Researcher: The target is an SCP-2 sterol transfer family protein from Bacteroidota: MSEITEIEKPSEILKTVDEVIASMQYRFHPENCTNLKAIYQWQLKNPDRNFYISIDCGTFQITEGEHPSPNVTVETDTEVYLKLVNGQMKDVIAVVTGKLRVRGSISTAQKLNRIFI

The starting design is a 68-residue minibinder: QSPIQKVIREFYEEFLKELEEMEEYDEATYRIVIEFTRIYSEAKDKNPKLAIIILAFIIYLLRRRKRQ

Backbone model:
Amino acid sequence: MSEITEIEKPSEILKTVDEVIASMQYRFHPENCTNLKAIYQWQLKNPDRNFYISIDCGTFQITEGEHPSPNVTVETDTEVYLKLVNGQMKDVIAVVTGKLRVRGSISTAQKLNRIFI
Amino acid sequence: QSPIQKVIREFYEEFLKELEEMEEYDEATYRIVIEFTRIYSEAKDKNPKLAIIILAFIIYLLRRRKRQ
């Protein structure tokens, strides 16, 4: 219901993973993760890149590489990831069509949609 | 493409359209969609009538949840 995107969200289509990562501070909603501690691992392919987001009760940190025990792991091609972040494809469509694989806690995975808008 | 496979494709496209039109998914809906898609994928070549029934049921559930 609340619209926070008007405050700081970039209006441009993001073309690289570096641009997506840089944009996350503007898309972050700490009010939606005040009671959450979770590690979200991305495993991107073509080009390959691994990074994880650590959510700690209203804060986040992004780290390159792989976490030894993430709560959620998301596997997808880099092109699909960029489409998802740019709103050009819904996550449920990507999963149903086999373009996105999510492992770990589904409920924890779904919380991410409200944390980074 | 056989006539029944054409019907399956039409139902599958309608299913994707219904998914695209949903604004939000609760966890129960998400789980049902994922599980029924898996069952549909296993059935579509081996039991095409079952595949149609699965797709019709998913479409019905999605439409019902949109009304709530």
């Amino acid at each position: 219901m609340s619209e926070i995107t008007e405050i700081e969200k970039p209006s441009e289509i993001l073309k690289t993973v570096d641009e997506v990562i840089a944009s996350m501070q503007y898309r972050f909603h700490p009010e939606n993760c005040t009671n959450l501690k979770a590690i979200y691992q991305w495993q991107l392919k073509n080009p390959d890149r691994n990074f994880y987001i650590s959510i700690d009760c209203g804060t986040f940190q992004i780290t390159e590489g792989e976490h030894p025990s993430p709560n959620v792991t998301v596997e997808t091609d880099t092109e699909v990831y960029l489409k998802l972040v740019n709103g050009q494809m819904k996550d449920v469509i990507a999963v149903v069509t086999g373009k996105l694989r999510v492992r770990g806690s589904i409920s924890t995975a779904q919380k991410l949609n409200r944390i980074f808008i | 493409q056989s006539p029944i496979q054409k019907v399956i494709r039409e139902f599958y496209e309608e299913f994707l359209k219904e998914l695209e039109e949903m604004e939000e998914y609760d966890e129960a809906t998400y789980r049902i969609v994922i599980e029924f898609t898996r069952i549909y994928s296993e059935a579509k070549d081996k039991n095409p009538k079952l595949a149609i029934i699965i797709l019709a049921f998913i479409i019905y559930l999605l439409r019902r949840r949109k009304r709530q």

Where do they meet?

Modeller: At a mostly helical patch of the target, where hydrophobic Val92, Ile93, Val95, Val96 and Ile106 lie alongside Lys90, Thr97, Santa Ser107 and Gln110. The binder covers it with its first two helices and the loop between them. Every residue numbered 90 or above is the target's. All structures and binding effects here are computed predictions, not laboratory measurements.

Researcher: Binder Asp26, in the loop, only grazes target Gln110. How does Asp26 to Leu affect the favourability of binding?

Modeller: It is predicted to be essentially unaffected. Leucine finds no lasting contact, so its hydrophobic surface probably goes unused. The parent, meaning the best design so far, remains the starting sequence.

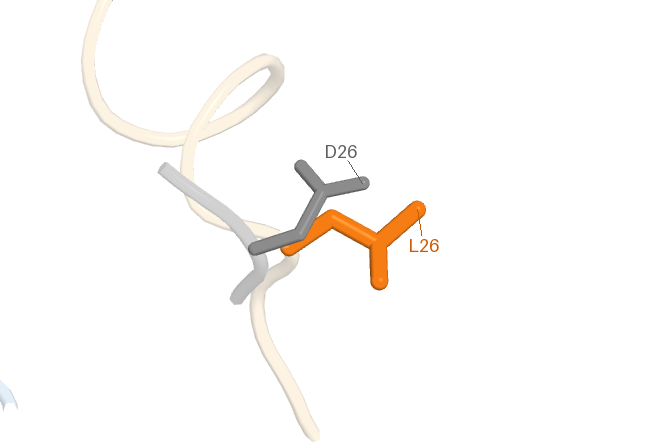
Asp26 to Leu, with the old side chain gray and the new one orange; target residues, blue in close-ups, are too distant to appear here. These views use one predicted model apiece and draw its polar contacts as dashes; a bond that most other predictions lack is treated as absent in the text.

Researcher: Binder Tyr30, on helix 2, rests against target Val92, Ile106 and Gln110. What's the binding outcome of Tyr30 to Val?

Modeller: A predicted improvement, and this becomes the parent. Valine keeps only the Gln110 contact, but binder Glu20 now meets Ile93, and Tyr25 meets Lys90. Removing the bulky ring may let the neighbouring parts of the binder settle closer.

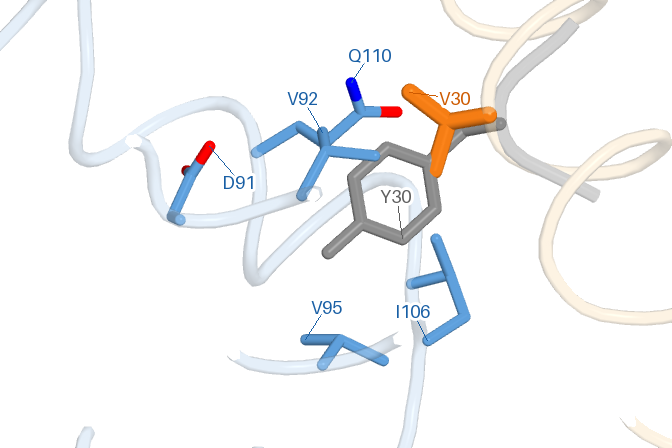
Tyr30 to Val, with target Asp91, Val92, Val95, Ile106 and Gln110.

Researcher: Binder Tyr12, on helix 1, lightly brushes target Val96 and Thr97. Any binding penalty from Tyr12 to Gln?

Modeller: Yes, a large predicted penalty. Glutamine has no stable target contact, although binder Glu27 gains a backbone hydrogen bond to Gln110. The ring seems to matter more than its light contacts suggest.

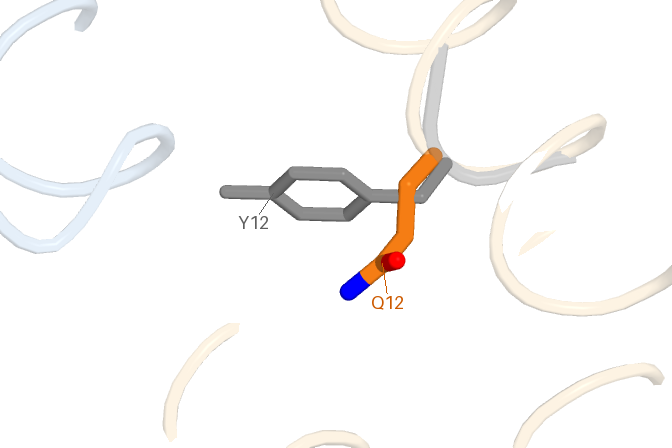
Tyr12 to Gln, with the old binder laid onto the new pose.

Researcher: Weaker or stronger: the binder with that same Tyr12 changed to Arg?

Modeller: Much weaker, as modelled. Arginine hydrogen-bonds to the backbone of target Val96, and binder Leu16 reaches Val96 too, while Tyr25 loses its backbone hydrogen bond to Gln110. A flexible, charged chain apparently cannot replace the ring even when it finds a partner.

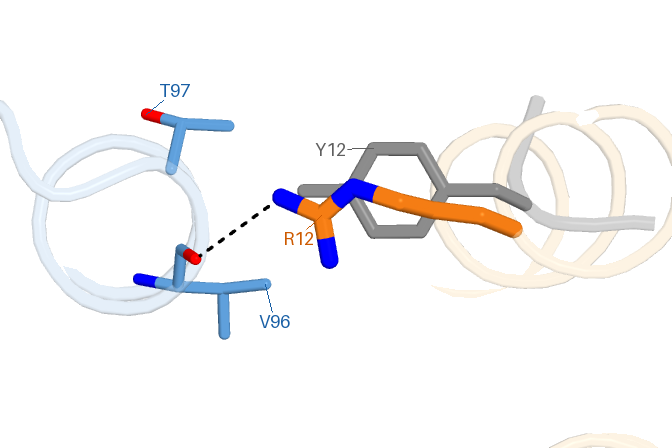
Tyr12 to Arg, with target Val96 and Thr97.

Researcher: Binder Phe15, on helix 1, lies against target Val96. Is Phe15 to Leu expected to increase affinity?

Modeller: No; no real change is expected, so the parent stays. Leucine only skims Val96, but binder Tyr12 gains a hydrogen bond to that residue's backbone. Binder Glu27 moves from Ser107 to Gln110, and Tyr25 loses its bond to Gln110. These gains and losses may cancel.

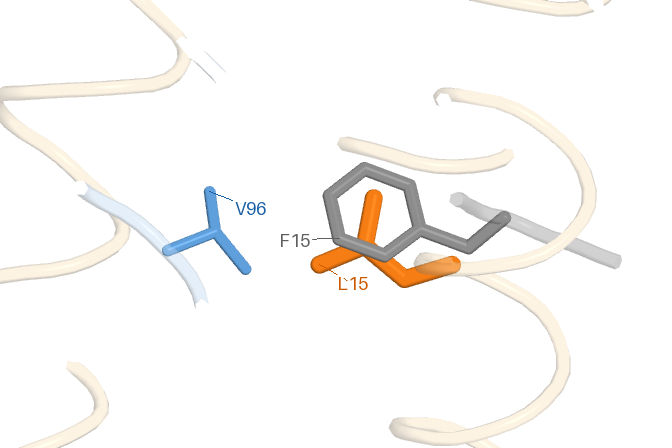
Phe15 to Leu, with target Val96.

Researcher: Binder Thr37, on helix 2, also touches Val96. What does Thr37 to Tyr do to the favourability of binding?

Modeller: It goes up in the prediction, and Tyr37 joins Val30 in the parent. Tyrosine covers target Val95 and Val96 and hydrogen-bonds to the Val96 backbone. Binder Tyr12 bonds there too, while Glu27 gains a backbone hydrogen bond to Gln110 and a salt bridge with Arg114. Binder Glu20 and Met22 release Lys90, and Glu20 leaves Ile93. A ring with a polar tip plausibly suits valines beside an accessible backbone group.

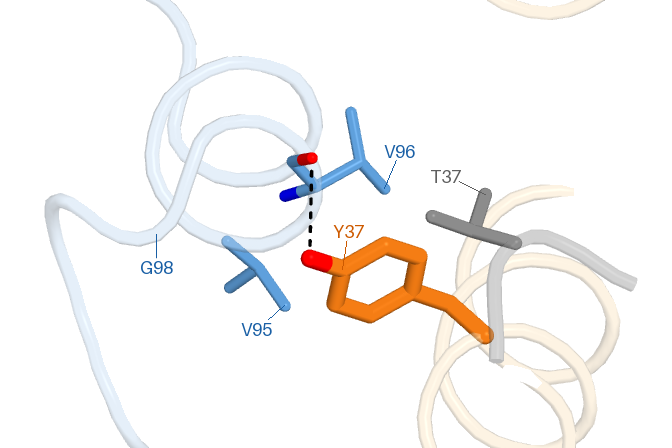
Thr37 to Tyr, with target Val95, Val96 and Gly98.

Researcher: Binder Ser41, further along helix 2, has no persistent target contact. What's the outcome of Ser41 to Arg?

Modeller: A large reduction in predicted binding. Arginine finds no partner on the target either, and the pose shifts. Despite new contacts elsewhere, binder Tyr12 loses its bond to Val96, Leu16 leaves Thr97, and Glu27 loses its bond to Gln110. The long, charged chain may disturb how the helices sit.

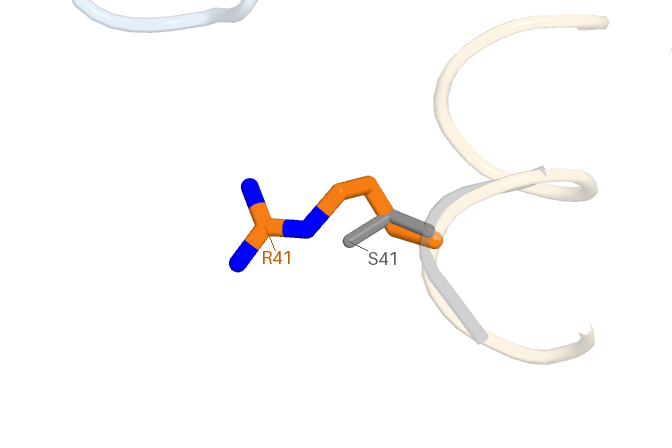
Ser41 to Arg, with the old binder superimposed on the new pose.

Researcher: Binder Tyr37 covers Val95 and Val96 and bonds to the target backbone. Any penalty from Tyr37 to Ala?

Modeller: Yes, a penalty is predicted. Alanine still touches Val96 but loses Val95 and the hydrogen bond. The bonds that binder Tyr12 and Glu27 gained alongside Tyr37 disappear, and the earlier Glu20 and Met22 contacts return. This suggests that the tyrosine supports a wider arrangement of contacts.

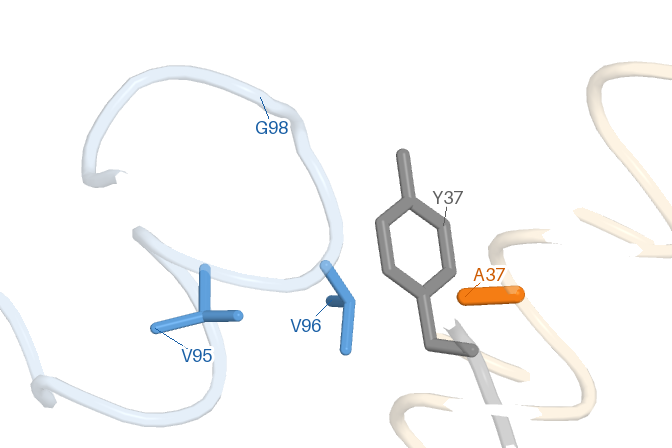
Tyr37 to Ala, with target Val95, Val96 and Gly98.

Researcher: In this parent, binder Val30 sits against target Val92. Weaker or stronger with Val30 to Tyr?

Modeller: Far weaker, by prediction. Tyrosine touches Asp91, Val92 and Gln110 and hydrogen-bonds to Asp91, but binder Arg31 comes away from Ile106 and Ser107, and Glu27 loses its bond to Gln110. The ring probably wins its own contacts at its neighbours' expense.

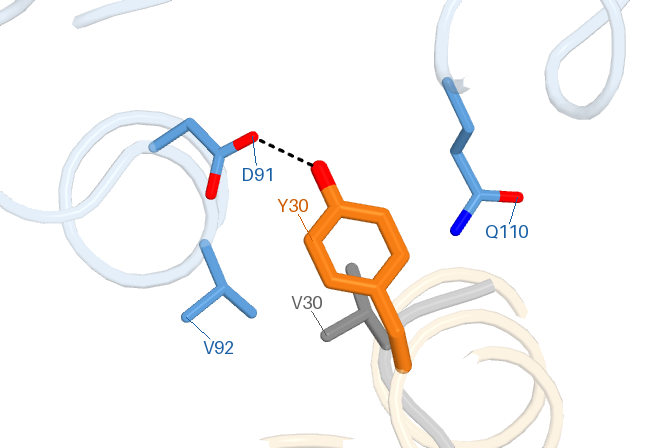
Val30 to Tyr, with target Asp91, Val92 and Gln110.

Researcher: Binder Tyr25, in the loop, leans on target Lys90 and Val92. Should we expect higher affinity from Tyr25 to Phe?

Modeller: No; about the same affinity is expected, and the parent keeps tyrosine. Phenylalanine holds the same contacts, and binder Met22 regains its backbone bond to Lys90. The ring appears to do the work here, with little help from the hydroxyl.

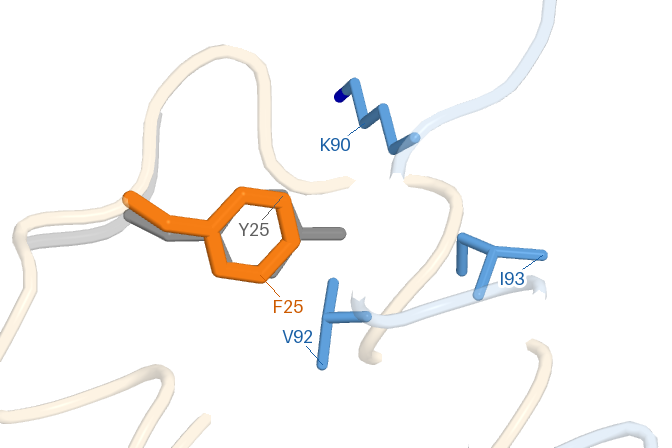
Tyr25 to Phe, with target Lys90, Val92 and Ile93.

Researcher: Binder Val33, on helix 2, contacts target Val92. How is the favourability of binding affected by Val33 to Ile?

Modeller: It is computed to be about the same, so the edit is not kept. Isoleucine still meets Val92, and binder Arg31 gains a hydrogen bond to Gln110. There seems to be room for the extra carbon, but little for it to cover.

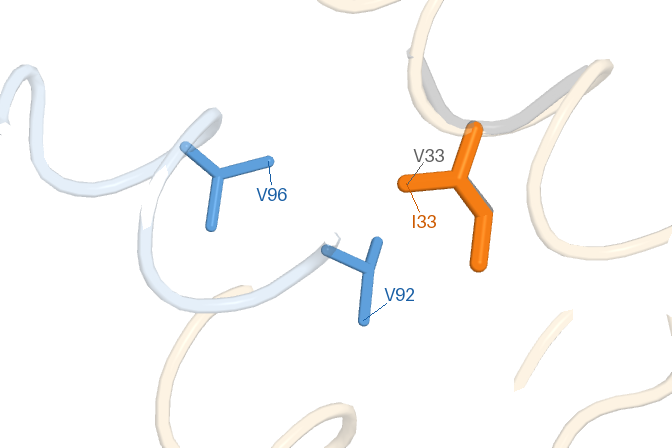
Val33 to Ile, with target Val92 and Val96.

Researcher: Binder Tyr12 now hydrogen-bonds to the backbone of target Val96. What's the binding outcome of Tyr12 to Glu?

Modeller: A large predicted reduction. Glutamate makes no lasting contact, the pose moves, and the losses include binder Leu16's contact with Thr97 and Glu27's salt bridge with Arg114. A carboxylate cannot donate a hydrogen bond to a backbone carbonyl, but since glutamine and arginine also fare poorly, the missing ring is the likelier common cause.

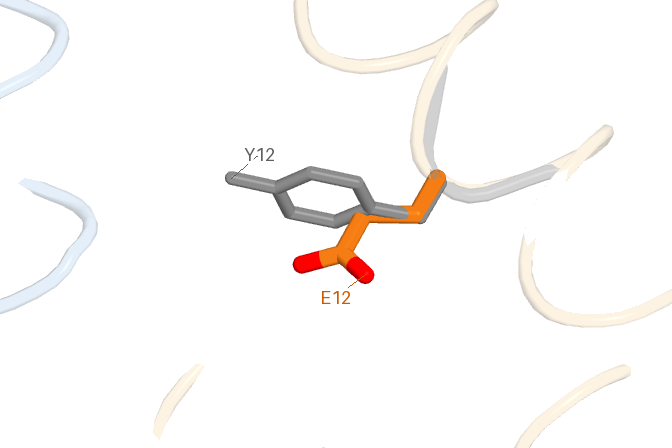
Tyr12 to Glu, with the old binder laid onto the new pose.

Researcher: Any penalty from Tyr37 to Val, replacing the binder ring that spans target Val95 and Val96?

Modeller: Yes, a heavy one in the prediction. Valine touches only Val96. Binder Tyr12's hydrogen bond, Glu27's salt bridge and Val30's contact with Val92 all go. Hydrophobicity alone seems insufficient, though the contacts don't clearly explain why valine fares worse than alanine.

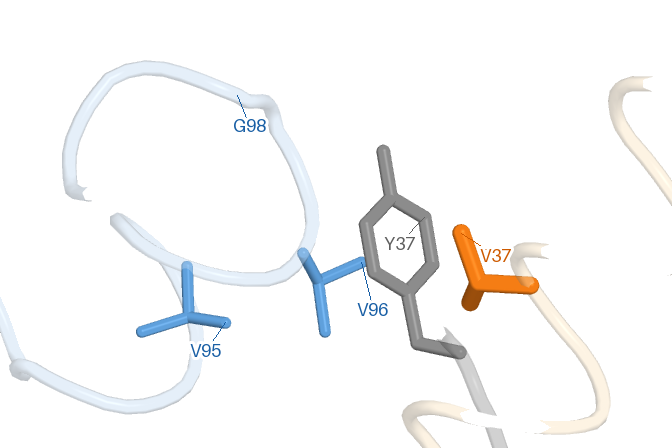
Tyr37 to Val, with target Val95, Val96 and Gly98.

Researcher: Binder Gln5, early in helix 1, makes no sustained target contact. Weaker or stronger with Gln5 to Glu?

Modeller: Stronger, as modelled, so Glu5 is carried forward with Val30 and Tyr37. It has no stable target contact either, though binder Arg31 gains a hydrogen bond to Gln110. That bond also appears with Val33 to Ile, without benefit, so the contacts don't explain the gain. A negative charge near the helix's amino end might stabilise it.

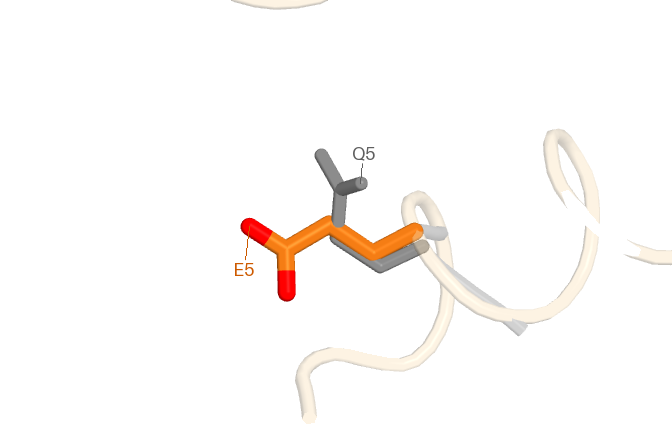
Gln5 to Glu, with no target residue near enough to draw.

Researcher: With Glu5 in place, binder Val30 still touches target Val92. Is Val30 to Tyr expected to increase affinity in this parent?

Modeller: No; a large decrease is expected. Tyrosine again bonds to Asp91 and touches Val92 and Gln110, while binder Arg31 loses its Ser107 contact and its bond to Gln110. Crowding by the ring remains the likely reason.

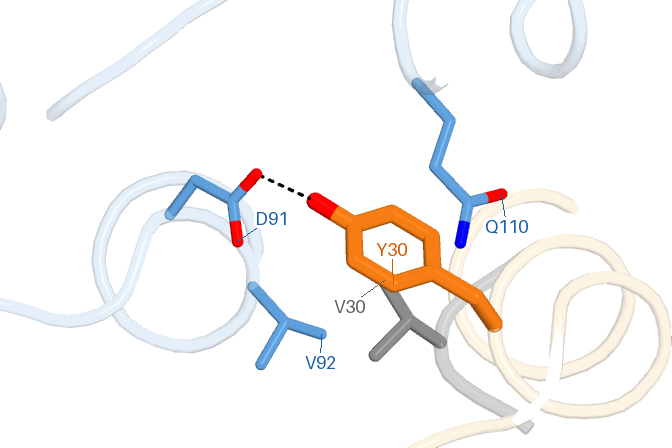
Val30 to Tyr, with target Asp91, Val92 and Gln110.

Researcher: Binder Phe15 still lies against target Val96. How does Phe15 to Gln affect the favourability of binding?

Modeller: It goes down sharply in the prediction. The variant cannot be placed reliably on the target, so its contacts are unknown. Since leucine is tolerated in an earlier parent, this position probably needs a hydrophobic side chain, though not necessarily an aromatic one.

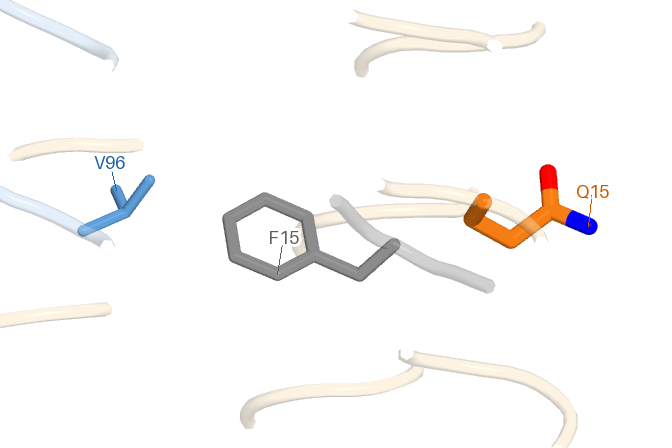
Phe15 to Gln, with the variant laid onto the earlier design's pose beside target Val96.

Researcher: Binder Ala43, on helix 2, has no regular contact with the target. What comes of Ala43 to Ile?

Modeller: A large reduction in computed binding. Isoleucine doesn't engage the target, yet the binder shifts: Glu27 gains contact with Ile106 and loses its bond to Gln110, Tyr12 loses its bond to Val96, and Leu16 leaves Thr97. The branched side chain may upset the binder's own packing.

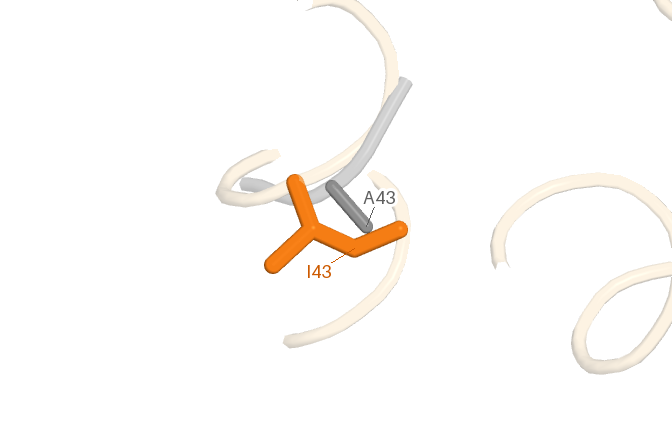
Ala43 to Ile, with the old binder superimposed on the new pose.

Researcher: Binder Ser41 still has no settled partner on the target. Any penalty from Ser41 to Arg now that the parent carries Glu5?

Modeller: Yes, a large predicted penalty again. Arginine makes no lasting contact, and the pose shifts with the same losses at binder Tyr12, Leu16 and Glu27. The harm looks indirect in both parents.

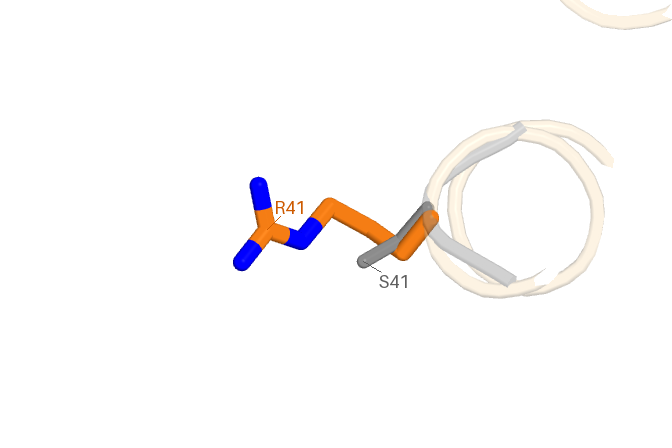
Ser41 to Arg, with the old binder laid onto the new pose.

Researcher: Binder Tyr37 touches target Val95 and Val96 and bonds to the Val96 backbone. Weaker or stronger with Tyr37 to Phe, which removes just the hydroxyl?

Modeller: Much weaker, by prediction. The hydrogen bond is gone, and in a shifted pose the ring meets Val96 and Thr97. Binder Tyr12 and Glu27 lose their bonds to Val96 and Gln110, and Leu16 leaves Thr97. The hydroxyl, dispensable at position 25, seems to hold this ring in place.

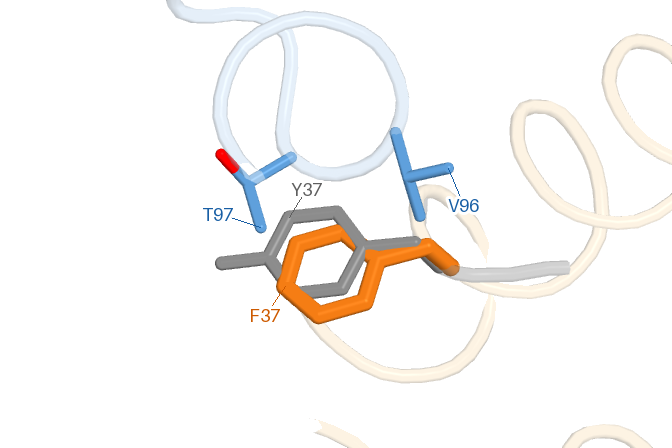
Tyr37 to Phe beside target Val96 and Thr97, with the old binder laid onto the new pose.

Researcher: Which design is best overall?

Modeller: The one combining Gln5 to Glu, Tyr30 to Val and Thr37 to Tyr. Its predicted binding is far better than the start's, and its interface is modelled with confidence: QSPIEKVIREFYEEFLKELEEMEEYDEATVRIVIEFYRIYSEAKDKNPKLAIIILAFIIYLLRRRKRQ

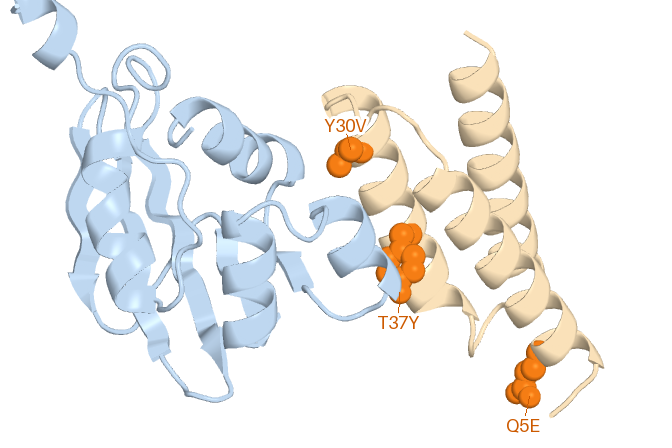
The final complex, with the target pale blue, the binder pale orange and side chains that differ from the start as orange spheres.

Researcher: What does this target want from a binder?

Modeller: The predictions favour hydrophobic cover for its valine-rich patch, anchored by hydrogen bonds to the Val96 backbone from tyrosines at binder positions 12 and 37. They favour phenylalanine or leucine at 15, an aromatic ring at 25, compact valine at 30, and valine or isoleucine at 33. Glutamate at 5 helps for uncertain reasons.

Binder Leu16, Leu19 and Ile34 complete the hydrophobic face, while Glu27 pairs with target Arg114, Arg31 bonds to Gln110, and Glu35 touches Ile106, though no trial tests these positions.

The predictions argue against glutamine, arginine or glutamate at 12, glutamine at 15, tyrosine at 30, and losing the ring or even just the hydroxyl at 37. They also disfavour bulky arginine at 41 and isoleucine at 43, which shift the modelled pose without any lasting contact of their own with the target.